Mutating a minibinder against an N-acyl amino acid synthase

The target is the N-acyl amino acid synthase of the PEP-CTERM/exosortase system from Betaproteobacteria.

Target sequence: MSIDRRDLGASFNEYFELVPAFDAATKAEVFRVRHEVYCRDLGWEPLRDDGQERDAFDDQALHCLLRRRGSGEPVGCTRLILTSSSQPHDLLPFERSCAEVLYRDRVDPAQLPRAQVTEISRLAVMRNFRQRKGESGSPVALADEDFQPQGGQMRFPFIPVGLYMGVAAMAIQLGCDFNFVLTEPRLAAHFERIGFDIECVGAAIEHHGERAPYLLYGPRALVRLRPMVRPLYEVIAADVARAIAAHGLQRRA

Starting binder sequence: MDIEDKYLAKAFGLTEEQFEEAKRIAREKKAEGKGSLSDLFREELAKYLDPEDAEFLNYLMFGED

Predicted complex (target, then binder):
Amino acid sequence: MSIDRRDLGASFNEYFELVPAFDAATKAEVFRVRHEVYCRDLGWEPLRDDGQERDAFDDQALHCLLRRRGSGEPVGCTRLILTSSSQPHDLLPFERSCAEVLYRDRVDPAQLPRAQVTEISRLAVMRNFRQRKGESGSPVALADEDFQPQGGQMRFPFIPVGLYMGVAAMAIQLGCDFNFVLTEPRLAAHFERIGFDIECVGAAIEHHGERAPYLLYGPRALVRLRPMVRPLYEVIAADVARAIAAHGLQRRA
Amino acid sequence: MDIEDKYLAKAFGLTEEQFEEAKRIAREKKAEGKGSLSDLFREELAKYLDPEDAEFLNYLMFGED
């Protein structure tokens, strides 16, 4: 029997749109998503009068937005901080936060070609897409939440994975090989399970819960990606390539 | 069905009806004491999907391994 198989990429395009935020209007959407998540929901950052969460690194960052296809509803965002062109050895945030815990014998960001060093940060998912359970209206019926991991494990986090694939594609297409991210080990474990190579490069620290520094090394990141997952990266990378071309962005070097 | 279930069903070539039917039957069999929900759901998925796809979709749902 011949089965007309779909894939994670085609399905992603049905429900979501990954949008590199290279224009001012889309960047403002990113900053509003960050405000909603980091300032209002989590209280990690101070409330802002204009409803936009920003910091000094945003001026040297590329931003990525995920929207619901059709409605355009913002789903989440993340950013890719580039090193300063004029002051390339100025530290990125993770280099300060992880200064004492980096395994510098594995990789030392201070010794890398600085134009190729980036930091992925500010991963944010809108509340509606973090709390997607409890659809049953019956107090005695089994609810759909039965079909989920036990013991506080999370389901496969396809929204964060899609966002990280977006900034990975941006980094790779712009020639940045050394992409660092301070993230939760359990999120990193999901990436490893699907063959999205990220390497732990330091000890865990307390940073809004347990987080550890990871390296996404561009030349290796996608080599072992599972066949069922590879189409997801491919549709995202195609959207990124189109946005880079449309906005005339140049490789770093 | 939430957006995540719709995404997964579509990604594996299942209709929403097939996906919901697999959940319903797995729930029924669990209530009859026939196994864990994860194992029973995997068995139901295998009616529509080859074993590797059924196993991977089940992993995405239950986070095992």
């Amino acid at each position: 029997m011949s089965i007309d198989r779909r894939d994670l990429g085609a399905s992603f395009n049905e429900y979501f749109e990954l949008v590199p935020a290279f224009d001012a209007a889309t960047k403002a959407e990113v900053f509003r998503v960050r405000h909603e998540v980091y300032c209002r929901d989590l209280g990690w950052e101070p409330l802002r009068d204009d409803g936009q969460e920003r910091d000094a690194f945003d001026d040297q960052a590329l931003h990525c937005l995920l929207r619901r296809r059709g409605s355009g509803e913002p789903v989440g965002c993340t950013r890719l901080i580039l090193t300063s062109s004029s002051q390339p050895h100025d530290l990125l945030p993770f280099e300060r936060s992880c200064a004492e815990v980096l395994y510098r014998d594995r990789v030392d960001p201070a010794q890398l070609p600085r134009a190729q060093v980036t930091e992925i940060s500010r991963l944010a998912v809108m509340r509606n897409f973090r709390q997607r359970k409890g659809e049953s209206g019956s107090p005695v019926a089994l609810a759909d939440e039965d079909f989920q991991p036990q013991g506080g494990q999370m389901r496969f986090p396809f929204i964060p994975v899609g966002l990280y694939m977006g900034v990975a594609a941006m980094a790779i297409q712009l020639g940045c090989d050394f992409n660092f991210v301070l993230t939760e080990p359990r999120l990193a474990a999901h990436f490893e399970r699907i063959g999205f190579d990220i390497e732990c490069v330091g000890a865990a620290i307390e940073h809004h819960g347990e987080r550890a520094p990871y390296l996404l090394y561009g030349p290796r990141a996608l080599v072992r990606l599972r066949p069922m997952v590879r189409p997801l990266y491919e549709v995202i990378a195609a959207d990124v390539a189109r946005a880079i071309a449309a906005h005339g962005l140049q490789r770093r070097a | 069905m939430d957006i995540e279930d719709k995404y997964l069903a579509k990604a594996f070539g299942l209709t929403e009806e097939q996906f919901e039917e697999a959940k319903r039957i797995a729930r029924e069999k669990k209530a009859e004491g026939k196994g864990s929900l994860s194992d029973l759901f995997r068995e139901e998925l295998a009616k529509y999907l080859d074993p590797e796809d059924a196993e991977f979709l089940n992993y995405l749902m239950f986070g095992e391994d």

Every structure and binding outcome here is predicted, and none is measured.

Problem 1. Is Y7->R + D53->E in the binder predicted to improve recognition of the target?

Solution. No, predicted recognition is far worse than for the starting design. In helix 1, the binder's Y7 nestles among target L8, S11, F12, Y15 and F158, while its D53 in helix 4 forms a salt bridge with target R5. The variant cannot be placed reliably. Putting a charge in a largely nonpolar pocket is the likelier culprit, though neither mutation is tested alone.

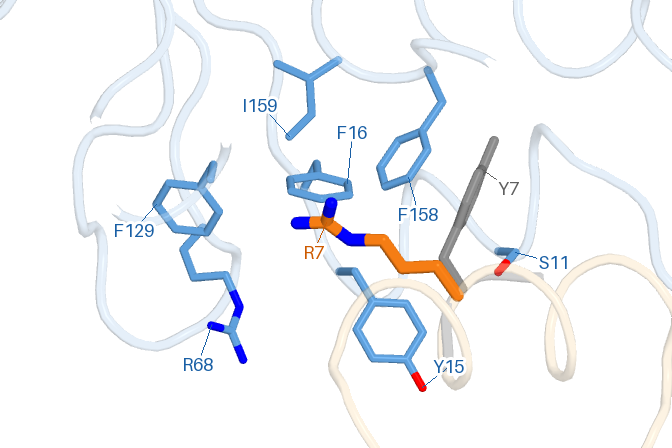
Y7->R laid onto the earlier pose, with the old side chain gray, the new one orange, and target residues including Y15, F16 and F158 blue. In every panel, a dashed line is a polar contact in that particular model; the description keeps to bonds found in a majority of the models.

Problem 2. Does M1->I undermine the predicted binding of the best design so far?

Solution. No, it keeps pace, but is not adopted. Neither side chain at the binder's first position makes lasting contact with the target.

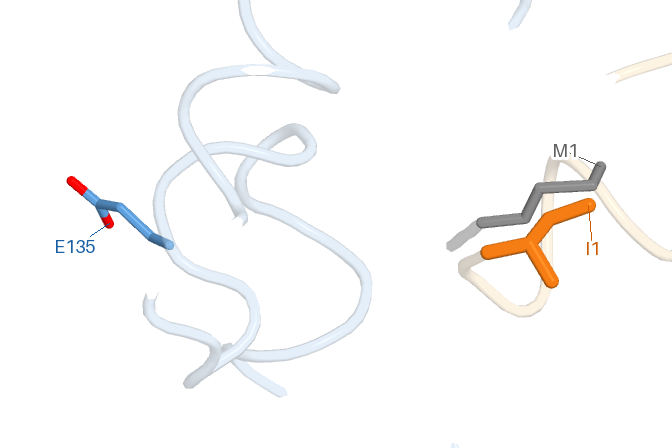
M1->I, with target E135.

Problem 3. Is it correct to say that Y7->N + A11->G + E16->D + F62->E outperforms the best design so far in predicted binding?

Solution. Incorrect; it underperforms, and its placement is uncertain. The binder gives up the Y7 ring, the A11 methyl group beside target L8, and the F62 ring against target F147. Its E16 has no stable contact to lose. Lost nonpolar surface may explain the decline, and glycine may also loosen helix 1.

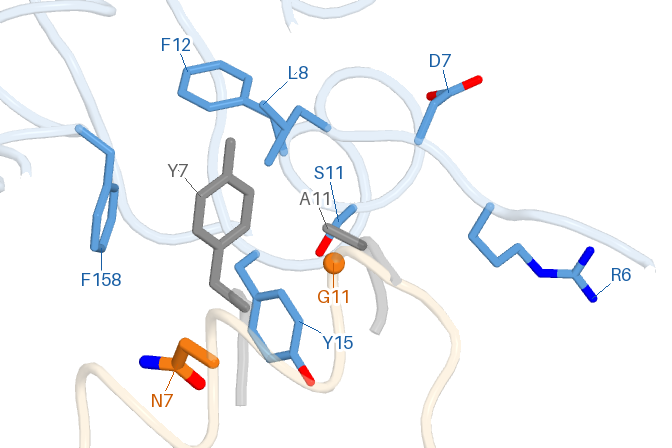
Y7->N + A11->G laid onto the earlier pose, with target L8, F12, Y15 and F158.

Problem 4. Is my colleague right that A11->Y + D50->T is predicted to bind more poorly than the best design so far?

Solution. Yes, predicted binding is poorer. The binder's A11 lies close enough to target D7 for their backbones to hydrogen-bond, whereas its loop residue D50 has no regular partner. No dependable pose emerges, plausibly because tyrosine is too bulky for so close an approach.

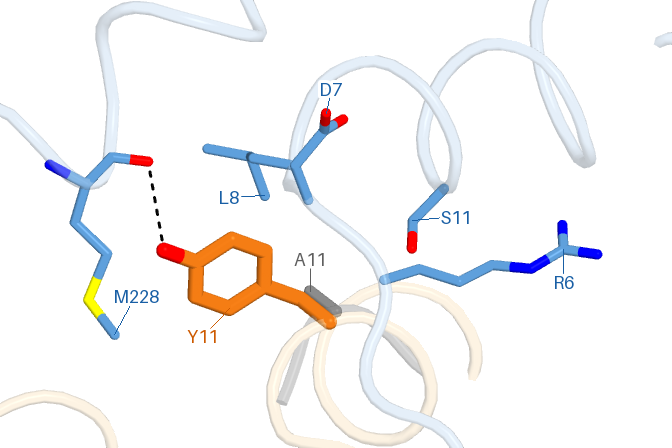
A11->Y, with target R6, D7, L8 and S11.

Problem 5. Is the K23->L variant expected to keep, gain or lose binding?

Solution. It is likely to keep it, and is not carried forward. In helix 2, the binder's K23 pairs with target D144 and touches target F147. Leucine does neither. The pose shifts and binder A26, L37 and F41 also leave F147, while binder G63 gains a backbone hydrogen bond to target M154. The lost contacts seem dispensable or are offset.

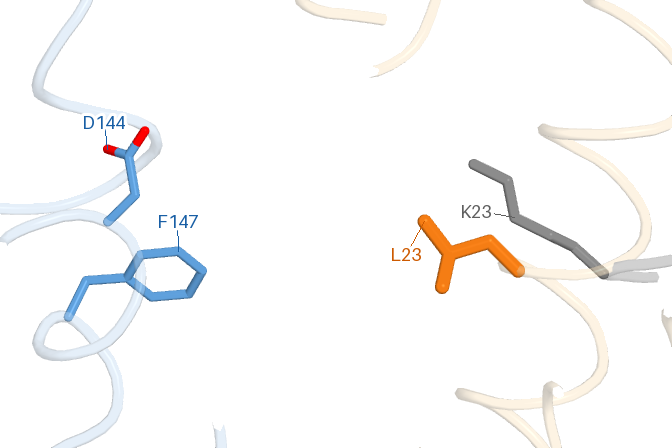
K23->L, with target D144 and F147.

Problem 6. Does Y7->E + K10->F + A11->S + D50->S improve predicted recognition of the target?

Solution. No, it worsens greatly, leaving no trustworthy pose. Three mutations alter the binder's helix 1, where Y7 fills the aromatic pocket, K10 lies against target E14, and A11 meets target L8. Burying glutamate is probably costly, but the blame cannot be divided.

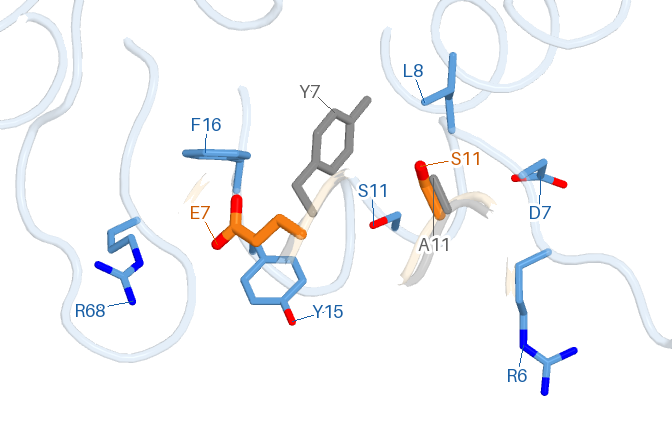
Y7->E + A11->S laid onto the earlier pose, with target D7, L8, S11 and Y15.

Problem 7. Does D2->Q + Y7->H + A11->I + F41->Y undermine what the best design so far does well?

Solution. Yes, predicted binding falls sharply, and the variant's position is unresolved. The binder loses the charge that pairs D2 with target R155, and its F41, which meets target F147, gains a hydroxyl. Histidine may be too small and polar to replace Y7, and branched isoleucine may crowd the space A11 occupies.

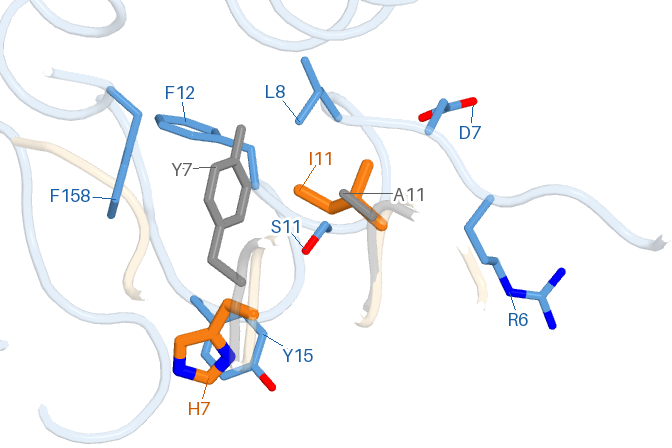
Y7->H + A11->I laid onto the earlier pose, with target L8, F12, Y15 and F158.

Problem 8. Is it correct to say that K6->L outperforms the best design so far in modelled binding?

Solution. Incorrect; performance is on par, and K6 stays. Both side chains reach from the binder's helix 1 to target Y15, suggesting that this contact needs only a hydrocarbon stretch, with or without a charge.

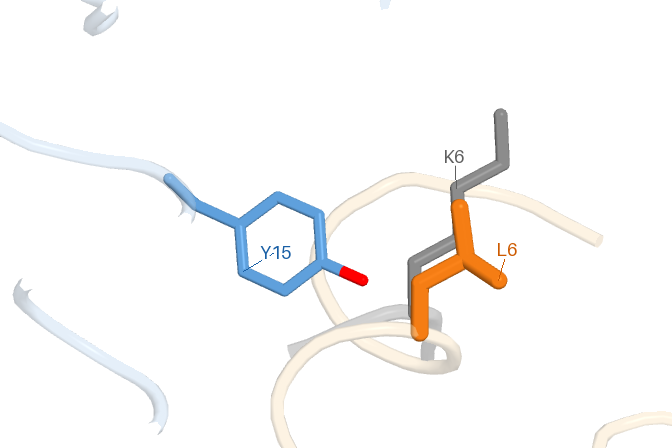
K6->L, with target Y15.

Problem 9. Is it true, as my colleague thinks, that Y7->F + Y59->F is expected to bind more poorly than the best design so far?

Solution. No, it is predicted to bind more strongly, and both mutations are carried forward. Without the hydroxyl, binder F7 loses the hydrogen bond to target L8's backbone. It trades target Y15 for F16 while staying against L8, S11, F12 and F158. In helix 4, binder F59 still meets target R193, and binder E52 gains a salt bridge with target R6. The pocket may prefer a wholly nonpolar ring, but either mutation could supply the gain.

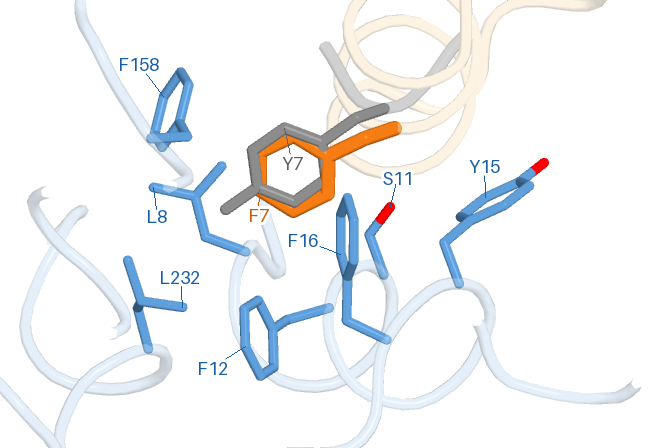
Y7->F, with target L8, F12, Y15, F16 and F158.

Problem 10. Should we expect D2->S + F12->Q + R27->Y + F56->Y to keep, gain or lose binding?

Solution. It is likely to lose a great deal. In the best design so far, binder D2 hydrogen-bonds to target Q131 and binder R27 pairs with target D146. The binder's F12 leans on target R6, and its F56 on target R226 and M228. The variant has no reliable pose. Making both phenylalanine sites more polar may hurt, as may losing the salt bridge.

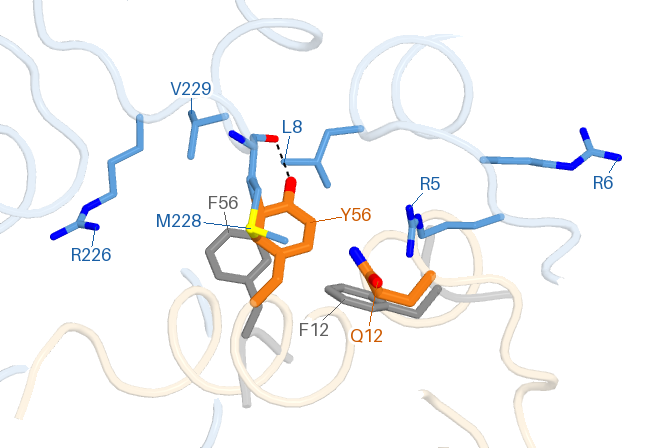
F56->Y + F12->Q, with target R6, L8, R226 and M228.

Problem 11. Does A11->D confer better predicted recognition of the target?

Solution. No, it becomes far worse. The binder's A11 touches target L8, and its backbone hydrogen-bonds to target D7 and S11. With aspartate, the complex cannot be modelled with confidence. This lone mutation shows that the position is sensitive, probably because a larger, charged group fits badly between a leucine and another aspartate.

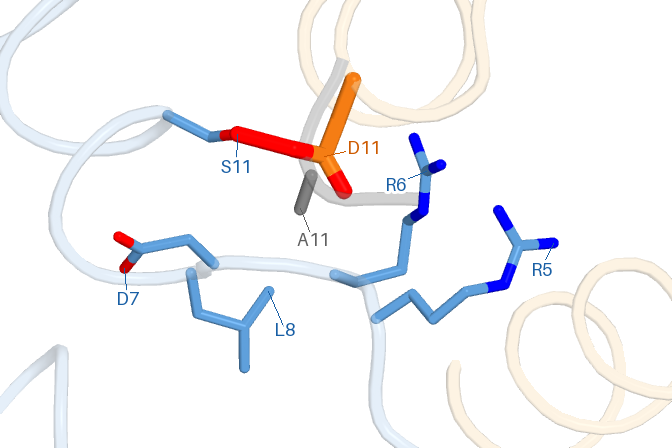
A11->D, with target D7, L8 and S11.

Problem 12. Does D53->W undermine the predicted binding of the best design so far?

Solution. No, it builds on it, and is kept. The binder's D53 forms a salt bridge with target R6, whereas tryptophan lies against both R6 and target M228. Binder E52 also loses its bridge to R6, and binder F12 replaces F7 against target L8. A broad ring suits both arginine and methionine, and apparently outweighs the lost charge pairs.

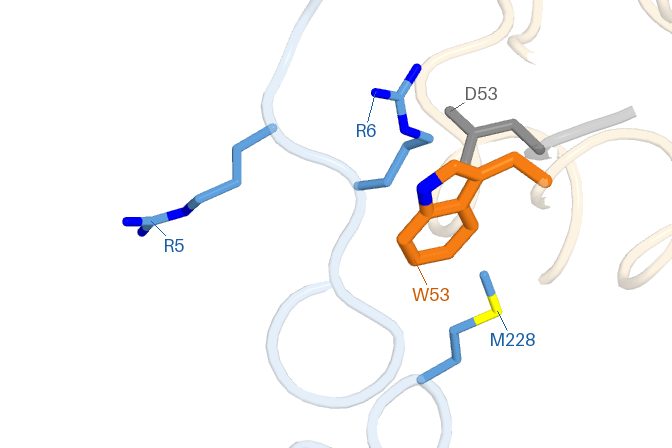
D53->W, with target R5, R6 and M228.

Problem 13. Is it correct to say that D2->T + E4->M + K10->R + F62->D outperforms the best design so far in predicted binding?

Solution. Correct; it does, and all four mutations are retained. Binder E4 only grazes target R155 and F158, but M4 settles against target F16, Q131 and I159, a mostly nonpolar patch suited to methionine. Binder R10 preserves lysine's contacts, including the salt bridge with target E14, and adds a hydrogen bond to target R5's backbone.

Near the binder's ends, T2 brushes target Q148 where D2 has no steady partner, and D62 exchanges phenylalanine's contact with target F147 for a faint one with R193. The pose shifts, returning binder F7 to target L8 and separating binder D5 from both the like-charged target D144 and the oppositely charged R155. M4 and R10 look helpful, but neither is isolated.

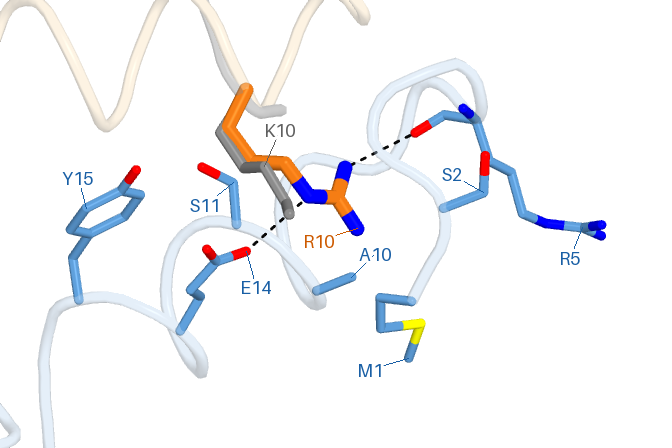
K10->R, with target R5, S11, E14 and Y15.

Problem 14. My colleague expects W53->I to bind more poorly than the best design so far. Do the predictions agree?

Solution. Yes, they side with your colleague, so W53 stays. Isoleucine still touches target R6 but no longer reaches M228, and binder F12, Y48 and L49 lose contacts with R6. The large ring probably both spans the gap and steadies that arginine for its neighbors.

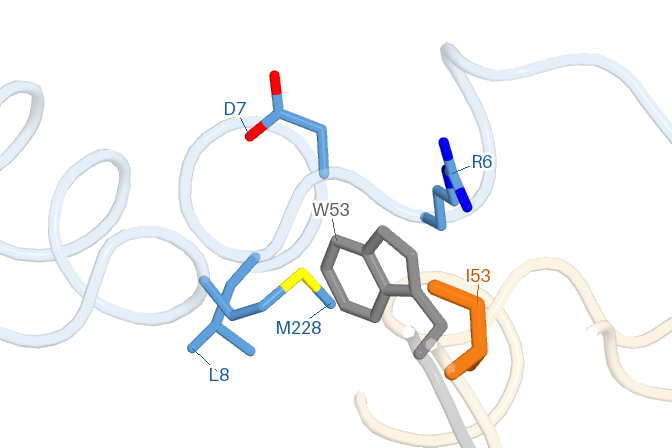
W53->I, with target R6, D7, L8 and M228.

Problem 15. Is the I3->V variant expected to keep, gain or lose binding?

Solution. It is likely to keep it, and I3 remains. In the binder's helix 1, both residues contact target Y15, F16, R68 and F129, so isoleucine's extra carbon appears to add little.

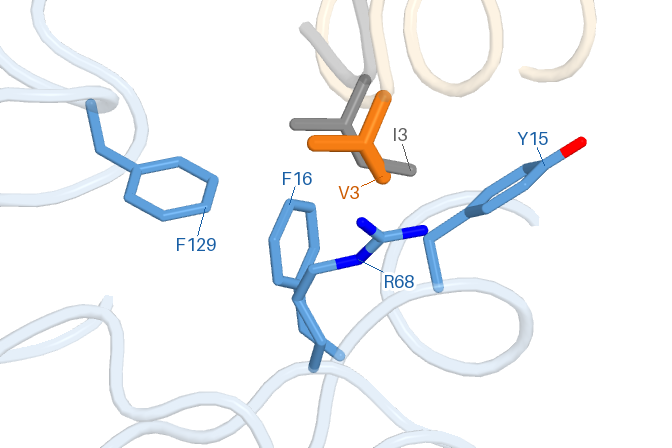
I3->V, with target Y15, F16, R68 and F129.

The best design overall comes from trial 13. It carries D2->T + E4->M + Y7->F + K10->R + D53->W + Y59->F + F62->D and is predicted to bind far better than the start, with a confidently modelled interface.

Final binder sequence: MTIMDKFLARAFGLTEEQFEEAKRIAREKKAEGKGSLSDLFREELAKYLDPEWAEFLNFLMDGED

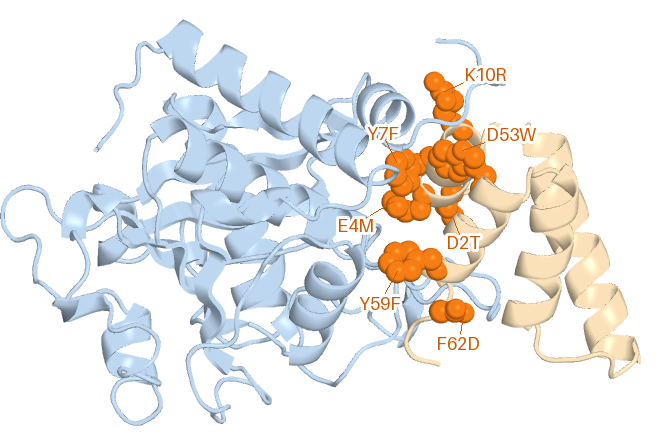
The final complex, with the target pale blue, the binder pale orange, and side chains that differ from the start as orange spheres.

The predictions favor a binder that holds this target mainly through helices 1 and 4. In helix 1, they favor phenylalanine at position 7 for the target's L8, F12, F16 and F158 pocket, and alanine at 11, where the backbones meet. Methionine at 4 beside target F16 and I159 and arginine at 10 beside target E14 also belong to a favored combination. Position 3 accepts isoleucine or valine, and position 6 lysine or leucine.

In helix 4, the clearest preference is tryptophan at 53, spanning target R6 and M228. The favored design also sets F56 against target M228 and V229, F59 against target R193, I194 and R226, and L60 against target F156 and F158.

The predictions argue directly against aspartate at binder position 11 and against shrinking W53 to isoleucine. From combined mutations only, they also discourage charged or small polar residues at 7, other replacements for A11, and added polarity at 12 and 56. Salt bridges from positions 23 and 53 can be given up, so a close nonpolar fit appears to matter more here than pairing every charge.